The surface that the binder covered on its target, a DUF721 domain-containing protein, was mostly helical: a run of alanines and aromatic side chains, bordered by charged residues and a loop. All structures and effects described here were computed, and none was measured.

Target sequence: MSDHNTKSLGEAIRAFIEAMKWTDNFNQASIISDWEKIVGRDIAMSTTEIRFMKGVLTISLNSATLRQELHMRRKSLLKHINDFYGNDLVKEIRLK

Starting minibinder, 87 residues: SVQEKVLEATLEKIEEALENGPETILDEEVVEELFEEISEAVDEIVDEELEGEENPNQVKNVKKFKEFFGEFVLPPLIELVKEALAN

Co-folded model of the target and the binder:
Amino acid sequence: MSDHNTKSLGEAIRAFIEAMKWTDNFNQASIISDWEKIVGRDIAMSTTEIRFMKGVLTISLNSATLRQELHMRRKSLLKHINDFYGNDLVKEIRLK
Amino acid sequence: SVQEKVLEATLEKIEEALENGPETILDEEVVEELFEEISEAVDEIVDEELEGEENPNQVKNVKKFKEFFGEFVLPPLIELVKEALAN
Repeated sequence: MSDHNTKSLGEAIRAFIEAMKWTDNFNQASIISDWEKIVGRDIAMSTTEIRFMKGVLTISLNSATLRQELHMRRKSLLKHINDFYGNDLVKEIRLK
Repeated sequence: SVQEKVLEATLEKIEEALENGPETILDEEVVEELFEEISEAVDEIVDEELEGEENPNQVKNVKKFKEFFGEFVLPPLIELVKEALAN
């Protein structure tokens, strides 16, 4: 294999990683935009921050009771969000 | 998912273009062919994903993703490829 092909493959991989980061930003914006429709007004009003990266959705809440309730039902919440989009967008939910 | 398929197809086309060497990407016609090949692959993936799909949120998200990818991801990605080939 030539040195040129090795360098070019490395740059293609770097470009792919950047495209994955931009895709994460797109998905985060989509979830934020749809959040109240997905989880309802009460949960949306208690949500202080939403982060999404590499399949991990991190939801920050200002209610300890709600956080504990959602934590107990994380699998159901994950399925509900993914059903909203019709695909396996979210791999893991973290609550703060 | 459609996003993973689009990203993988894009990488495949870029790898193919890079393996052909600098001469294949040096002029505007070759760069436009790369754009067209990726765009056609994306269209096919999106059309297949949307075929028979009844979930309106998935349809909306897939169409928004296609628009986002073509407007904001693909152009700077191709510029990165051009810079890599120029060096």

The binder met this surface mainly through helices 1 and 3. Each candidate introduced one mutation into the template, meaning the best design up to that point.

## Candidate 1: F65Y

With F65Y present, the binder's hold on the target was predicted to tighten greatly. On helix 3, the phenylalanine had rested against target T23 and F26. Tyrosine kept both contacts and added a hydrogen bond to T23, the likely source of the gain. This candidate became the template.

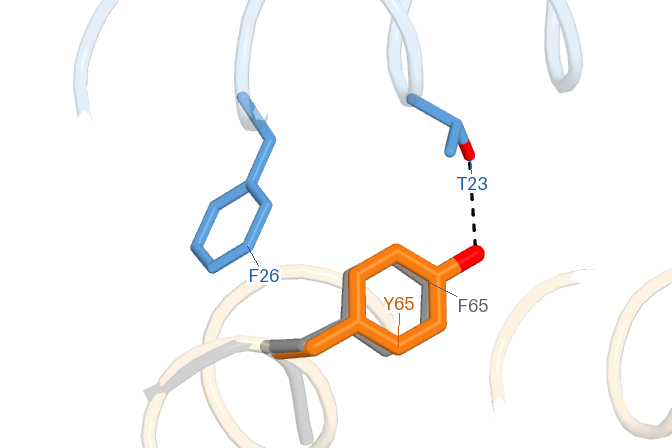
F65Y beside target T23 and F26, with the old side chain gray, the new one orange and target residues blue. Dashes in these pictures mark polar contacts in a single prediction; some don't hold up in repeat predictions, and the text doesn't count them.

## Candidate 2: L7Q

The model suggested that L7Q severely hindered recognition of the target. From helix 1, leucine had touched target F16, A19, M20 and T23. Glutamine reached all but A19, yet it placed a polar amide in a largely nonpolar patch, where shedding water was probably costly.

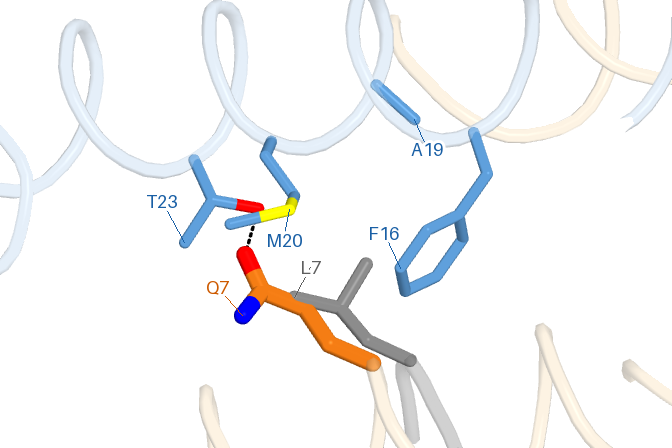
L7Q among target F16, A19, M20 and T23.

## Candidate 3: L77E

The binder bearing L77E was predicted to engage the target far less tightly than the template did. This helix 3 leucine had lain against target A15 and A19, whose methyl groups cannot compensate a buried charge. That may explain the loss, although the variant could not be placed reliably.

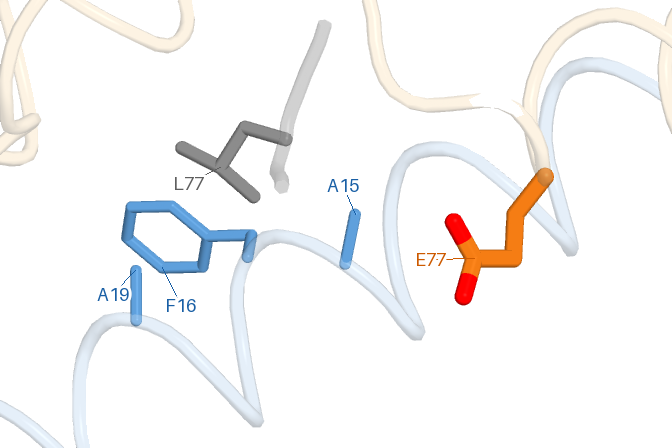
L77E, overlaid on the template's pose, near target A15, F16 and A19.

## Candidate 4: Q58Y

In the model, Q58Y left the binder about as good at binding as before. Glutamine's hydrogen bond to target N87 gave way to tyrosine packing against target Y85 and N87. The exchange was apparently even, and the template was retained.

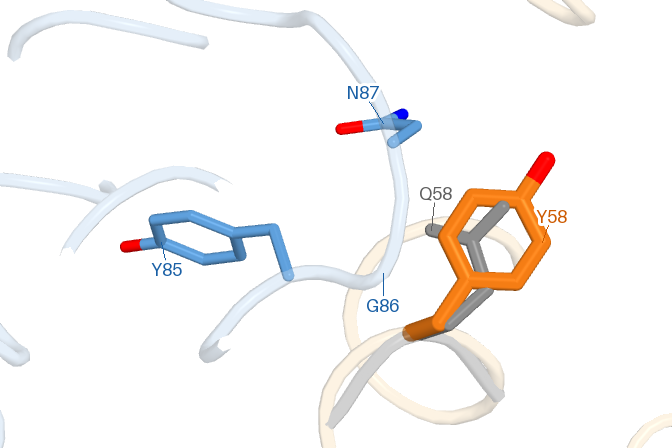
Q58Y beside target Y85, G86 and N87.

## Candidate 5: V73N

Carrying V73N, the modelled complex appeared far less stable than the template's. Valine on helix 3 had contacted target A19 and W22, whereas no dependable arrangement emerged with asparagine. A polar amide presumably suited these nonpolar neighbors poorly.

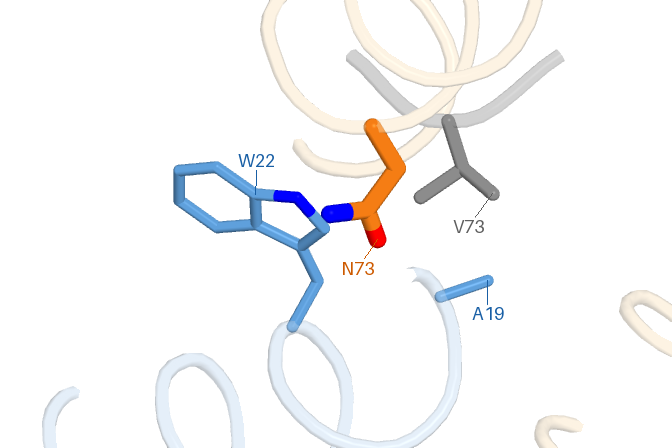
V73N near target A19 and W22.

## Candidate 6: L80V

With L80V in place, the predicted hold on the target stayed about the same. Leucine had touched target A15, and valine touched both target E11 and A15, suggesting that leucine's length was unnecessary here. The mutation was not carried forward.

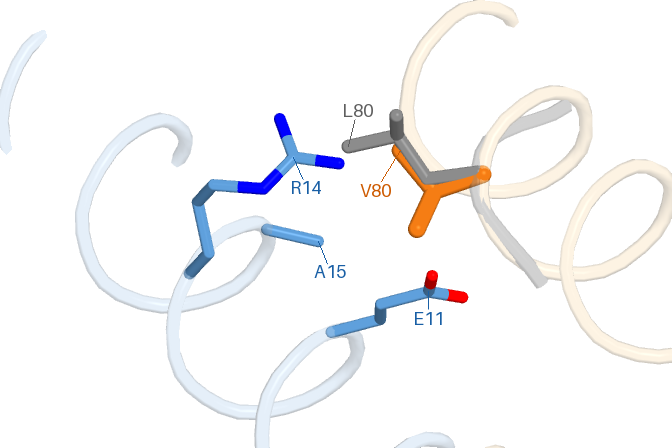
L80V beside target E11, R14 and A15.

## Candidate 7: L7R

The calculations suggested that L7R greatly impaired recognition. Leucine had fitted against target F16, A19, M20 and T23, but with arginine the binder's placement became uncertain. A long, charged side chain was probably hard to accommodate in that patch.

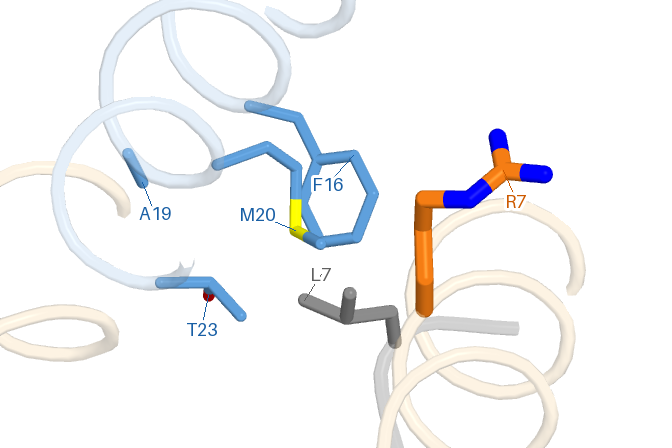
L7R among target F16, A19, M20 and T23.

## Candidate 8: N55D

Bearing N55D, the binder was expected to engage the target much more weakly than the template. From a binder loop, asparagine had hydrogen-bonded to the backbone of target D83. Aspartate cannot donate such a bond and would bring negative charge near an acidic residue. Either could have mattered, but no trustworthy complex was obtained.

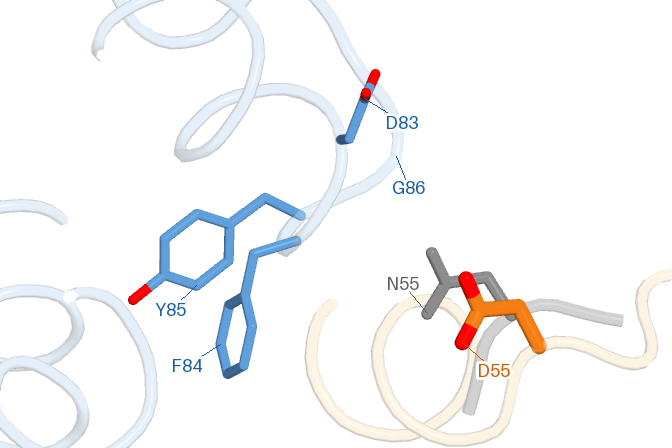
N55D near target D83, F84, Y85 and G86.

## Candidate 9: F72R

In this model, F72R appeared to make the binder better at binding, and it joined the template. Phenylalanine had made no consistent target contact, and arginine only grazed target W22, so the contacts did not explain the gain. An exposed position on helix 3 may simply have suited a charged residue better.

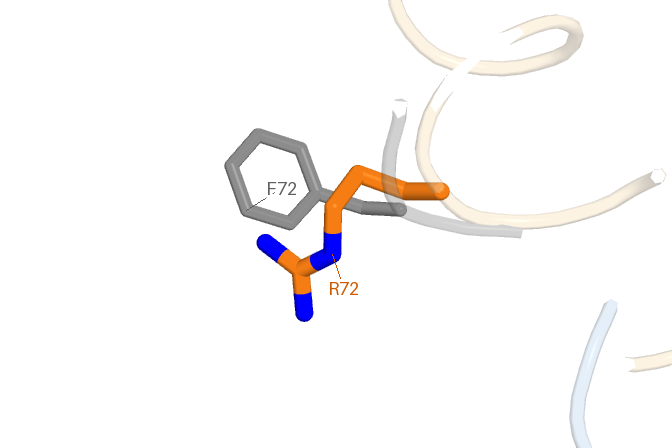
F72R, with no target residue near enough to be drawn.

## Candidate 10: N57E

With N57E, the computed complex appeared less stable than the template's. Asparagine had leaned on target F84 and hydrogen-bonded to its backbone. Glutamate kept the packing but lost the bond and lay near target D34, where repulsion plausibly added to the cost.

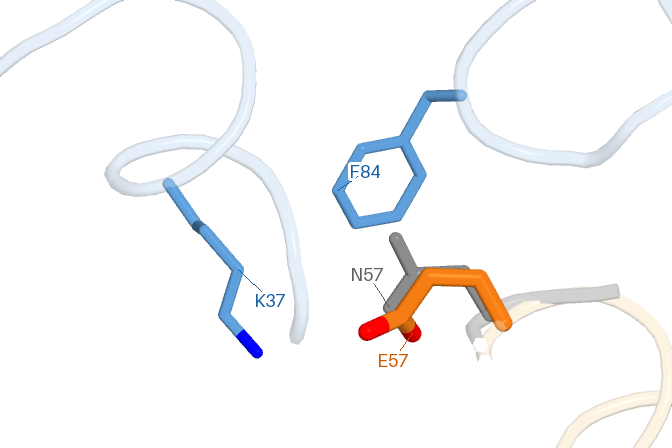
N57E beside target K37 and F84.

## Candidate 11: L7A

Once L7A was introduced, the binder's hold was predicted to loosen sharply, and its position on the target became unclear. Alanine was probably too short to replace leucine against target F16, A19, M20 and T23. Together with L7Q and L7R, this pointed to a need for both bulk and nonpolar character.

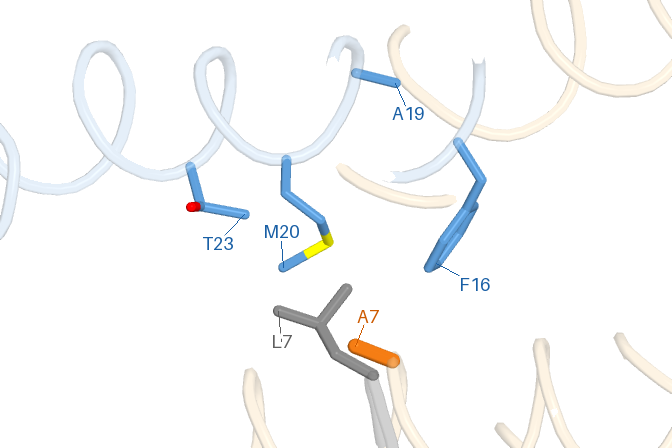
L7A among target F16, A19, M20 and T23.

## Candidate 12: Y65F

The model indicated that the reversion Y65F hindered recognition. The ring still met target T23 and F26, but its hydrogen bond to T23 disappeared. A new bond from binder N61 to target S30 apparently did not compensate, supporting the value of the tyrosine hydroxyl.

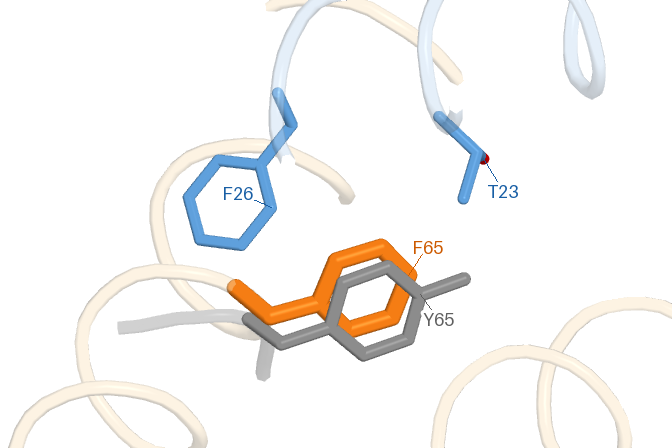
Y65F beside target T23 and F26.

## Candidate 13: K60R

The binder bearing K60R was predicted to engage the target more tightly than the template, which it replaced. Lysine had bridged to target D34 in the starting design but had no lasting contact in the template. Arginine formed that salt bridge despite nearby target K37, perhaps because its broad charged tip held the carboxylate more readily.

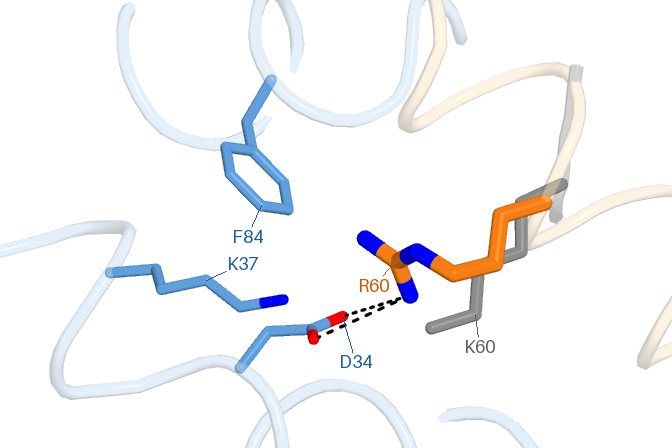
K60R near target D34, K37 and F84.

## Candidate 14: L80A

In the model, L80A left the binder better at binding, and it was carried forward. Leucine had only brushed target R14 and A15, and alanine just reached A15. Elsewhere, binder S1 gained contacts with target D88 and L89, and the backbone of binder V2 hydrogen-bonded to target N87. Removing more bulk than valine had may have let the binder settle differently.

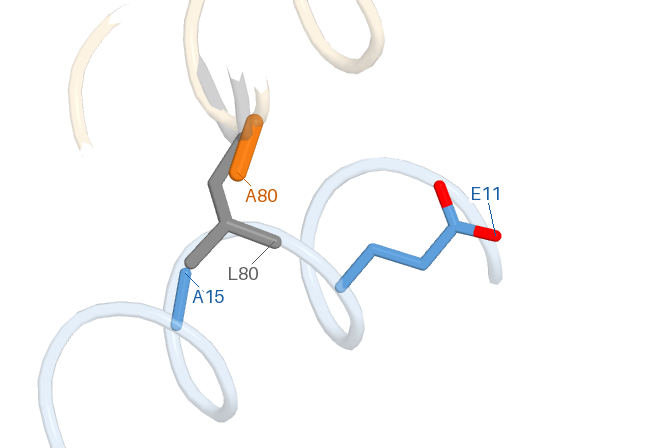
L80A near target E11 and A15, with the earlier binder overlaid on the new pose.

## Candidate 15: Y65S

Carrying Y65S, the predicted complex appeared much less stable than the template's. Serine still touched target F26 but lost the packing and hydrogen bond with target T23, and the binder shifted. A hydroxyl seemed useful here only with the reach and bulk of the ring.

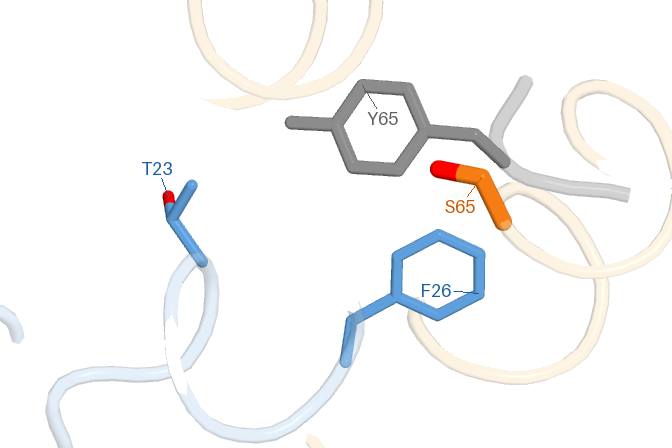
Y65S beside target T23 and F26.

## Candidate 16: P76A

With P76A present, the binder's grip was predicted to slacken greatly. Neither the template's proline nor the alanine touched the target consistently, so local contacts offered no explanation. Binder S1 lost its contacts with the target loop, as did the backbone of V2, hinting that proline shaped helix 3 and thereby the wider fit.

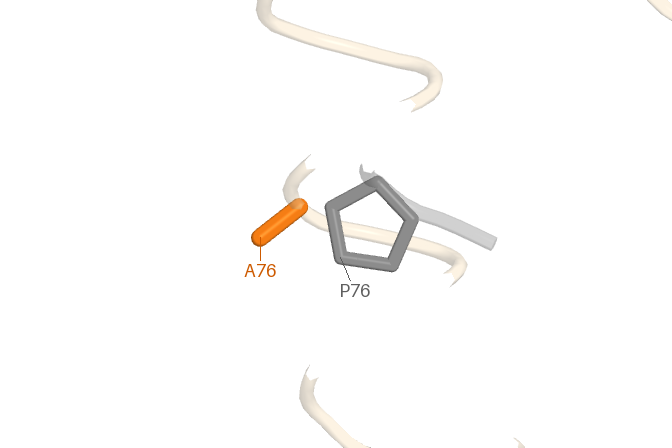
P76A, with no target residue within drawing range.

## Candidate 17: Q58R

The model suggested that Q58R had little effect on recognition, and the template stood. Like glutamine, arginine lay against target Y85 and G86 and hydrogen-bonded to the G86 backbone. The added charge seemed to contribute little.

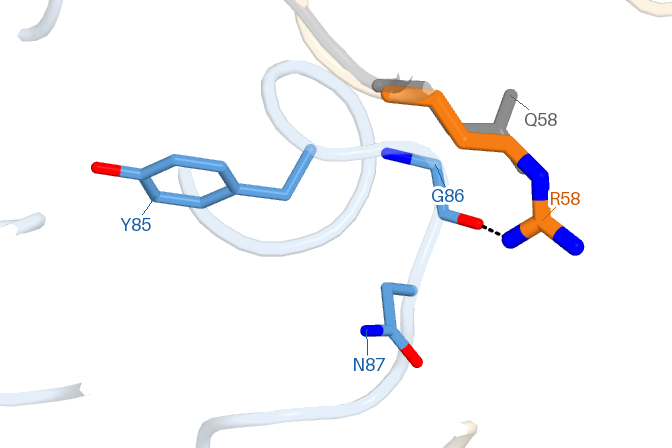
Q58R beside target Y85, G86 and N87.

## Candidate 18: L77A

The binder bearing L77A was computed to engage the target far less tightly than the template. Leucine had covered target A15 and F16, whereas alanine met only F16, which also lost its contact with binder L7. Taken with L77E, this suggested that the site needed a sizeable nonpolar side chain.

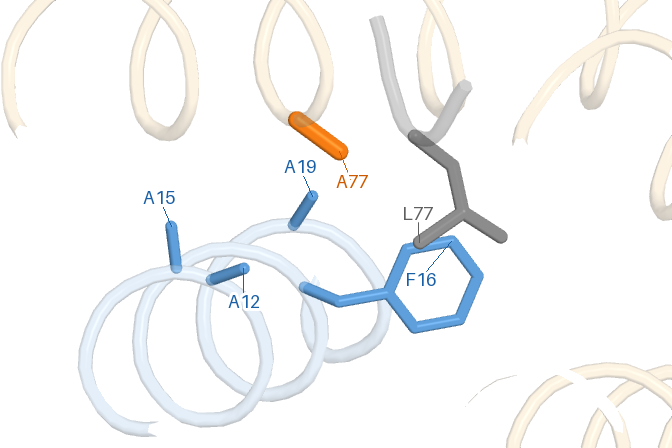
L77A near target A12, A15, F16 and A19.

## What the target asked of a binder

The best design was candidate 14, carrying K60R+F65Y+F72R+L80A, and it was predicted to bind far better than the starting design.

Final sequence: SVQEKVLEATLEKIEEALENGPETILDEEVVEELFEEISEAVDEIVDEELEGEENPNQVRNVKKYKEFFGERVLPPLIEAVKEALAN

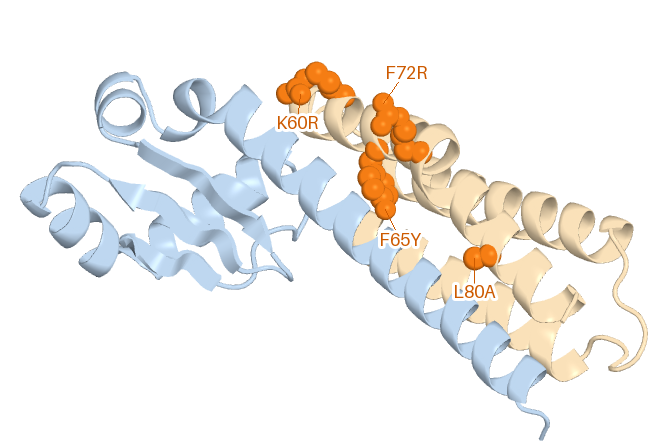
The final complex, with the target pale blue, the binder pale orange and side chains that differ from the start as orange spheres.

The predictions favored a nonpolar center, with binder L7, V73 and L77 covering target A15, F16, A19 and M20. Beside it, they preferred tyrosine at binder position 65, which combined packing on target F26 with a hydrogen bond to target T23. At the polar edge, they favored neutral amides at binder positions 55 and 57, near target D83 and F84, and arginine at 60, opposite target D34.

Where the binder made little direct contact, the model preferred arginine at 72, proline at 76 and alanine at 80, while position 58, against the target loop, accepted glutamine, tyrosine or arginine. The binder changes it argued against were polar or charged groups in the nonpolar center, shortened side chains at 7, 65 or 77, acidic residues at 55 or 57, and alanine in place of P76.